Researcher: This site on an Erysipelothrix adenylate cyclase mixes aromatic and aliphatic side chains with polar and charged ones. How can a binder cover the greasy parts without leaving polar groups unpartnered?

The target is: MKQHLEIEYKTQLTQEEFNHILNSFPFNDPKYQENTYYDTPEGSLFKQHSMCRIRTIGSTYEFTLKVPQEEGVLEYEVTLNEKSLMDERIIDFLNTKSIDVDAMEVIAFSNTVRYEYSDIYGVWCLDYTRFLNGSDFELEYELHEGNEKAYQHYLDTLKSLGIQFKASKPKYLRALNSSAE

The starting 72-residue minibinder is: MERTELTPEEREEVEKHIIEEIEKLKKEKGSSKDLDLPFDVILRVVSSYGFGPDLKYQAMVIGFKIAAEYLK

Predicted structure:
Amino acid sequence: MKQHLEIEYKTQLTQEEFNHILNSFPFNDPKYQENTYYDTPEGSLFKQHSMCRIRTIGSTYEFTLKVPQEEGVLEYEVTLNEKSLMDERIIDFLNTKSIDVDAMEVIAFSNTVRYEYSDIYGVWCLDYTRFLNGSDFELEYELHEGNEKAYQHYLDTLKSLGIQFKASKPKYLRALNSSAE
Amino acid sequence: MERTELTPEEREEVEKHIIEEIEKLKKEKGSSKDLDLPFDVILRVVSSYGFGPDLKYQAMVIGFKIAAEYLK
């Protein structure tokens, strides 16, 4: 599996704030991403503060498993030929965590349209996400690499846009809560 | 392997259809400055064509690109 440390800052947005930001930067063409989240009925990954998903972009499927770190999130990634957890690399990895792939089931969905804009410290991701029973809006700033100046730049940008910081739960948890309703 | 790109004619048809649906939404709300990005409408329109995965993705991108520009 490919490994990557992701360091990002994020805030929830109102609809009005989303529209404002969308019109404030020269975003690239949007991306459309369909996400399917998996866990055991007992929440074995959730109990480890972890999550996994298969992301569908056109005919491309990407498995991602996220493990929290003291700083950032470790992402384990593998490209798949089909939308299925039945891949030797995934099975082997889940076994190291004492998780049987046959016990995994779909627990949530989300569909996201994402607009991206890169600068010197990172990539701004402006997300409109639909869940089973709702939607929300989020701004993420994914760092190219760790940089002490990037956090202040993030804060300065929010201030210049008139955005009040609002804590954001992981997208996975928001998708799960929507499915429970 | 399935076809991966919309023809110019298909792109034009999708664009026209998206614009028509946005115009309906503007009439319902009375003003374009109050119109939000119409996720569900775009998804419904694109899905109506029965495209394969890569063509559907391309049509979704077109739909959201046009909607963002149209709402400025």

Modeller: It approaches with its second and third helices. All structures and binding effects here are computed predictions, not experimental findings.

Researcher: What does the binder mutation pair Pro38Leu/Gly52Pro do?

Modeller: It scores above the start and becomes the reference. Neither position, in helix 2 and a loop respectively, holds a lasting target contact before or after. Nearby, binder Leu35 takes over target Phe18 from Leu37, meets Tyr128 and forms a backbone hydrogen bond to Gln15, while binder Asp36 leaves Gln15 and Asn19. The pair may help by reseating helix 2.

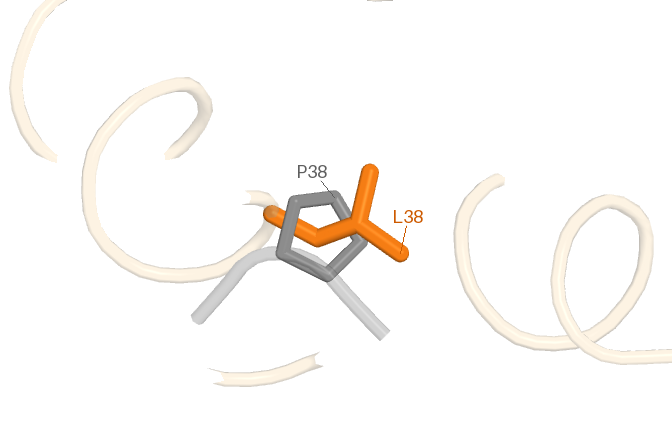
Pro38Leu is shown with the old side chain gray and the new one orange; target residues, blue in these close-ups, are too distant to appear. Here and below, any dashes link polar atoms that lie close in one sampled model; some don't hold up in repeat predictions, and the text doesn't count them.

Researcher: And Tyr57Leu/Phe64Tyr, in helix 3?

Modeller: That scores far below the reference. Leu57 still meets target Tyr32, Ile57 and Gly58, but without a flat ring. Tyr64 keeps target Pro30, Val113 and the backbone bond to Tyr115, yet loses Tyr32. Either the missing ring or a hydroxyl in greasy surroundings could be responsible.

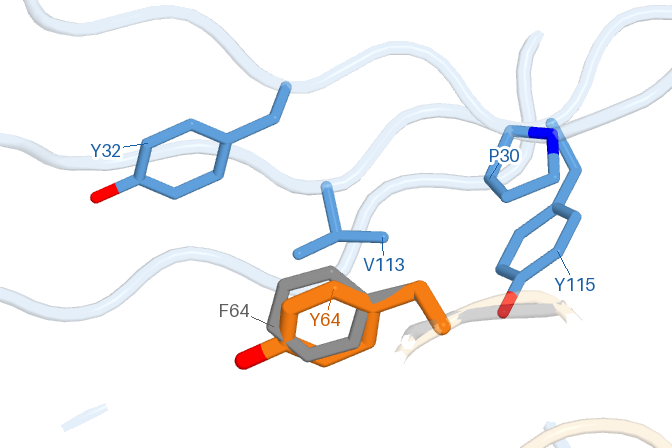
Phe64Tyr is shown with target Pro30, Tyr32, Val113 and Tyr115.

Researcher: What about Pro53Lys/Tyr57Phe?

Modeller: The pair scores level with the reference, which stays. Phe57 keeps the tyrosine's partners and adds target Glu34 and Thr56, suggesting the hydroxyl is dispensable. Lys53, also in helix 3, trades target Ser59 for Gly58 and a hydrogen bond to target Tyr61, with no net benefit.

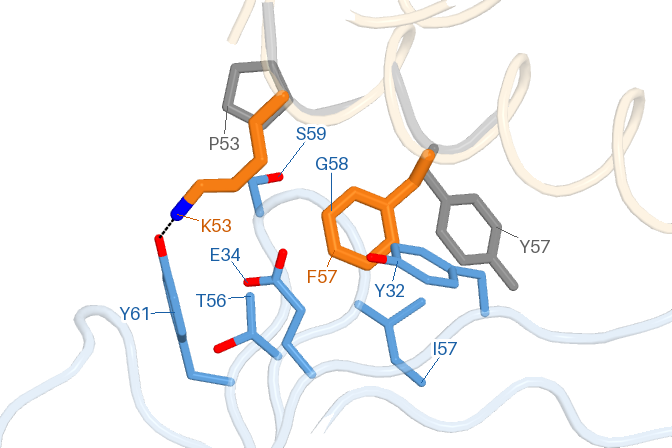
Tyr57Phe and Pro53Lys are shown with target Tyr32, Glu34, Ile57, Gly58, Ser59 and Tyr61.

Researcher: How does Lys33Leu/Tyr57Gly fare?

Modeller: It scores far below the reference. Glycine gives up the ring's hold on target Tyr32, Ile57 and Gly58, and tends to loosen helices. In the loop, Lys33 only grazes target Gln15 and Asn19, and leucine loses even that. The missing ring seems the likelier cause, though it isn't isolated.

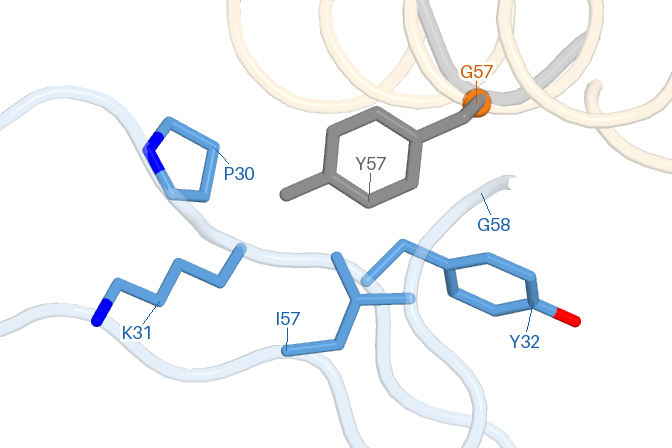
Tyr57Gly is shown with target Tyr32, Ile57 and Gly58.

Researcher: Then Pro53Val/Lys65Arg?

Modeller: There is no real change, so the reference stands. Val53 adds target Gly58 to the proline's contact with Ser59. Arg65, in helix 3, stays against target Asp29 but loses the lysine's salt bridge to it and its contact with Pro30. That bridge may contribute little, as is common near solvent.

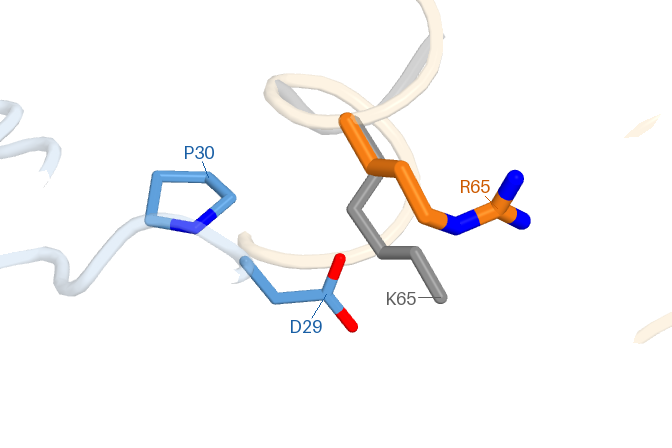
Lys65Arg is shown with target Asp29 and Pro30.

Researcher: What comes of Phe39Ile/Leu71Phe?

Modeller: This step scores well below the reference, by a large margin. In helix 2, Phe39 spans target Tyr32, Val113, Tyr128 and Arg130; the shorter isoleucine reaches only Tyr128 and Arg130. Late in helix 3, Phe71 keeps target Asn19 and gains a backbone bond to Asn23, but loses Leu22. Both changes give up hydrophobic contact, so either could matter.

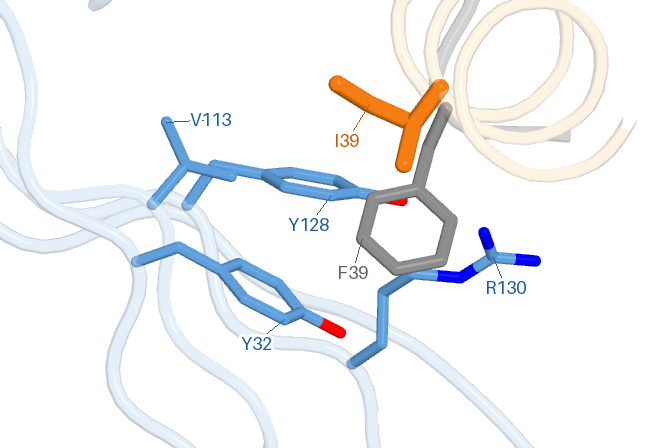
Phe39Ile is shown with target Tyr32, Val113, Tyr128 and Arg130.

Researcher: And the charge reversals Glu5Lys/Glu15Arg?

Modeller: They score about even with the reference and aren't kept. These positions, in an early loop and helix 1, stay off the target with either charge, which probably explains it.

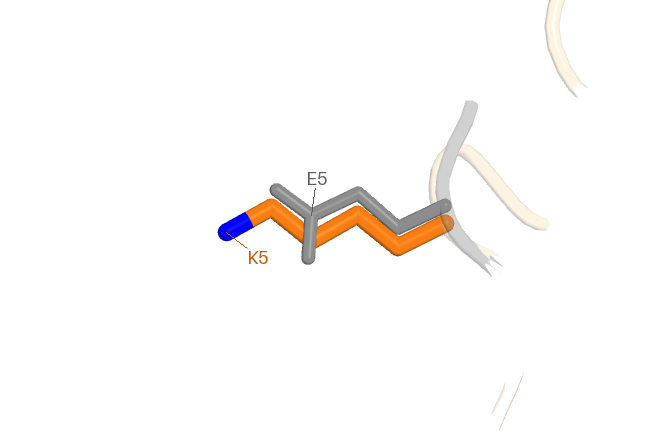
Glu5Lys is shown, with no target residue near enough to draw.

Researcher: What happens with Leu37Pro/Ala68Pro?

Modeller: This scores above the reference and replaces it. Pro68, in helix 3, keeps the alanine's contact with target Tyr115 and adds Leu22, which binder Leu71 relinquishes. Position 37, in helix 2, has no persistent partner either way, but binder Lys33 gains a backbone bond to target Asn19. Proline often disrupts helices; here it may set a useful backbone shape or fill space better. Neither mutation can be credited alone.

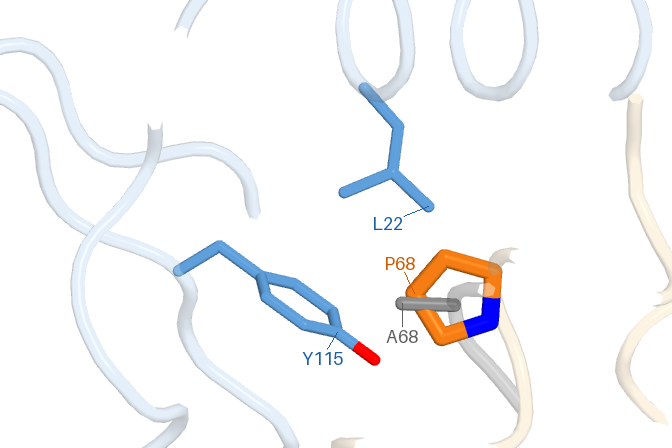
Ala68Pro is shown with target Leu22 and Tyr115.

Researcher: From there, Tyr57Trp/Leu71Gln?

Modeller: It scores far below the new reference. The larger Trp57 ring finds only the same target partners: Tyr32, Ile57 and Gly58. Leu71 rests against target Asn19, whereas glutamine merely brushes it and Gln15. Binder Pro68 also loses target Tyr115, and Lys33 its bond to Asn19, so that end of the interface may be loosening.

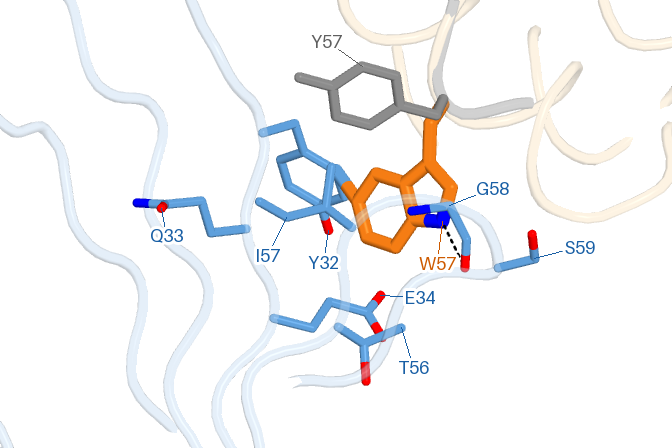
Tyr57Trp is shown with target Tyr32, Ile57, Gly58 and their neighbours.

Researcher: How about Leu35Ile/Phe39Leu, both in helix 2?

Modeller: That scores below the reference. Ile35 preserves the backbone bond to target Gln15 and the contacts with Phe18, Tyr128 and Phe137. Leu39, like isoleucine earlier, loses target Tyr32 and Val113. I infer that the ring's reach matters, although branching at 35 could also carry a cost.

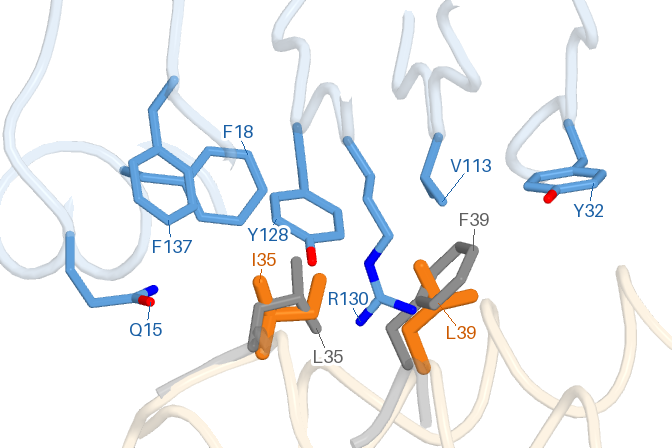
Leu35Ile and Phe39Leu are shown with target Phe18, Tyr32, Val113, Tyr128, Arg130 and Phe137.

Researcher: What does Pro53Val/Leu71Lys give?

Modeller: A design that scores far below the reference. Val53 keeps target Gly58 and Ser59, and Lys71 keeps Asn19, although binder Lys33 loses its bond to Asn19. These contacts hardly explain so large a drop. Since valine at 53 was tolerated in an earlier pair, suspicion falls on the charge replacing leucine.

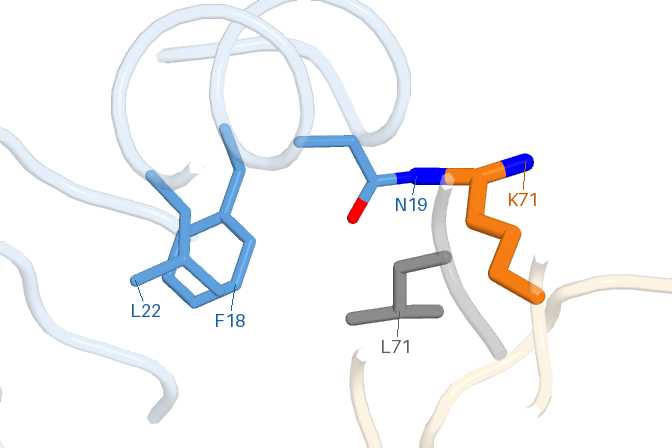
Leu71Lys is shown with target Phe18, Asn19 and Leu22.

Researcher: And Asp36Met/Asp54Leu?

Modeller: It scores far below the reference, and its placement on the target is too uncertain to describe. In the reference, Asp36 in helix 2 hydrogen-bonds to target Tyr128 and Ser135, with a backbone bond to Arg130. Asp54 in helix 3 bonds to the side chain and backbone of target Ser59. Greasy side chains cannot replace carboxylate hydrogen bonds, so the pair plausibly removes anchors that orient the binder.

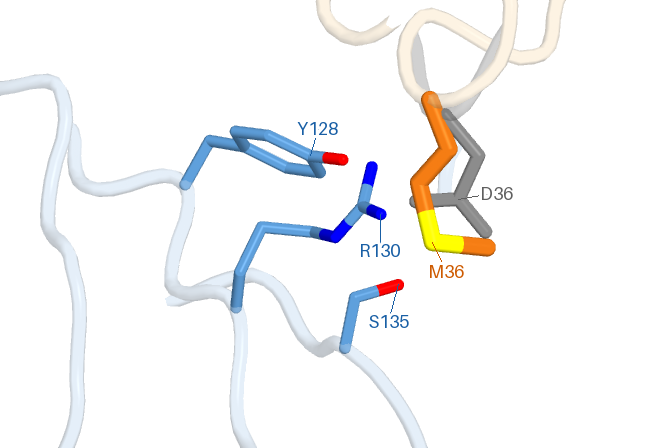
Asp36Met, laid onto the earlier design's pose, is shown with target Tyr128, Arg130 and Ser135.

Researcher: What of Asp34Gly/Asp36Glu?

Modeller: The pair scores below the reference. Glu36 keeps the charge but loses the hydrogen bonds, only skimming target Gln15, Tyr128, Arg130 and Ser135. Loop position 34 grazes target Gln15 either way. Aspartate's shorter length seems to suit those partners, though glycine's flexibility may contribute to the drop.

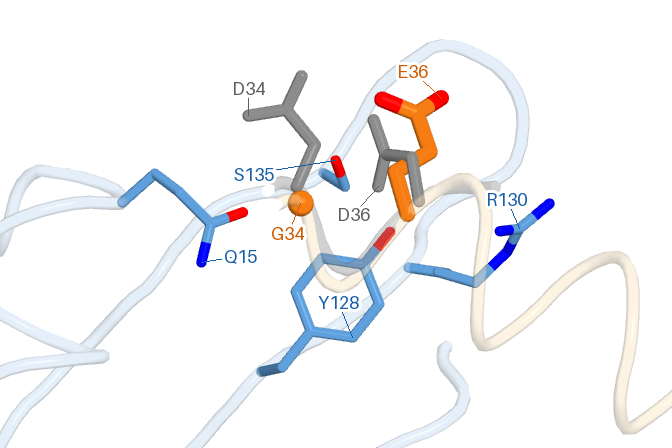
Asp36Glu and Asp34Gly are shown with target Gln15, Tyr128, Arg130 and Ser135.

Researcher: And Asp34Trp/Tyr57Phe?

Modeller: It scores on a par with the reference, which is retained. Trp34, like aspartate, only brushes target Gln15. Phe57 keeps target Tyr32, Ile57 and Gly58 and adds Gln33, Glu34 and Thr56, while binder Phe39 loses target Val113. Again, phenylalanine appears an adequate substitute.

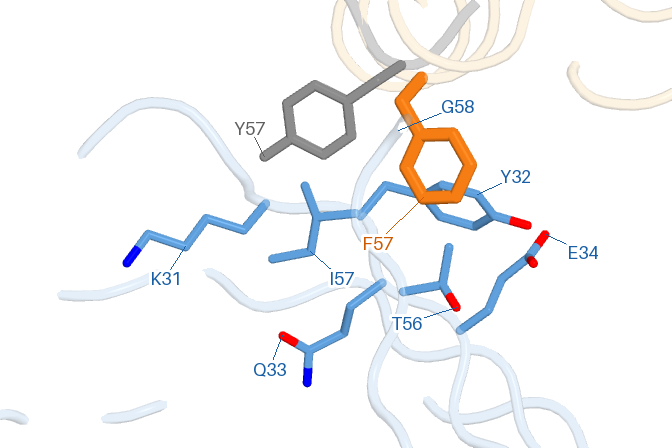
Tyr57Phe is shown with target Tyr32, Gln33, Glu34, Thr56, Ile57 and Gly58.

Researcher: How does Leu35Glu/Leu71Trp compare?

Modeller: It scores far below the reference. Glu35 abandons target Phe18, Tyr128 and Phe137 and the backbone bond to Gln15, just skimming Ser135; a carboxylate presumably suits that aromatic patch poorly. Trp71 trades leucine's contact with target Asn19 for a glancing approach to it and Gln15. Binder Asp36 also loses its bonds to target Arg130 and Ser135. Either mutation could be responsible.

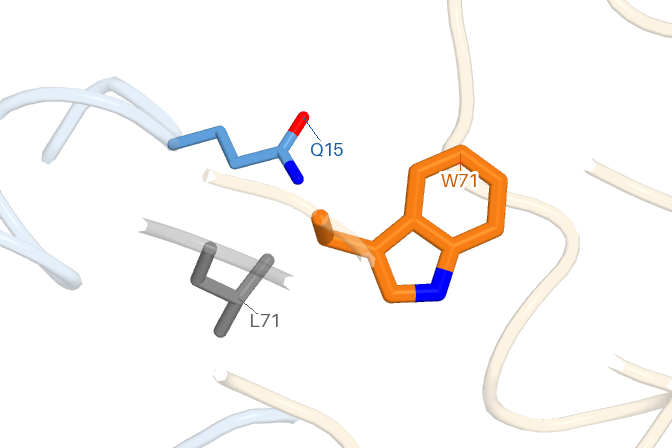
Leu71Trp is shown with target Gln15, with the old binder laid onto the new pose.

Researcher: Which design is best overall?

Modeller: The one carrying Leu37Pro/Pro38Leu/Gly52Pro/Ala68Pro. It scores far above the start, with a confidently predicted interface.

Its sequence is: MERTELTPEEREEVEKHIIEEIEKLKKEKGSSKDLDPLFDVILRVVSSYGFPPDLKYQAMVIGFKIAPEYLK

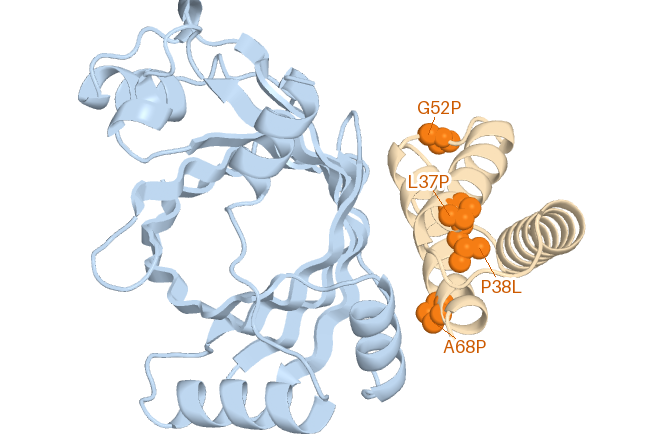
The final complex is shown with the target pale blue, the binder pale orange and the side chains that differ from the start as orange spheres.

Researcher: So what does this target want from a binder?

Modeller: In helix 2, the predictions favor leucine at 35 against target Phe18, Tyr128 and Phe137, aspartate at 36 for target Tyr128 and Ser135, and phenylalanine at 39 reaching target Tyr32 and Val113. Binder Asp40 keeps a salt bridge to target Arg130, though it is never varied.

In helix 3, they favor aspartate at 54 for target Ser59, tyrosine or phenylalanine at 57 against target Tyr32 and Ile57, phenylalanine at 64 over target Pro30 and Val113, and leucine at 71 beside target Asn19. Proline at 68 meets target Leu22 and Tyr115, accompanied by Pro37, Leu38 and Pro52, which may help through backbone shape. Binder positions 5, 15, 34, 53 and 65 look more forgiving.

Because the mutations come in pairs, these preferences are inferences. They argue against charge at 35, greasy replacements for the anchoring aspartates, a longer acid at 36, losing the ring at 39 or 57, and aromatic or polar substitutes for Leu71.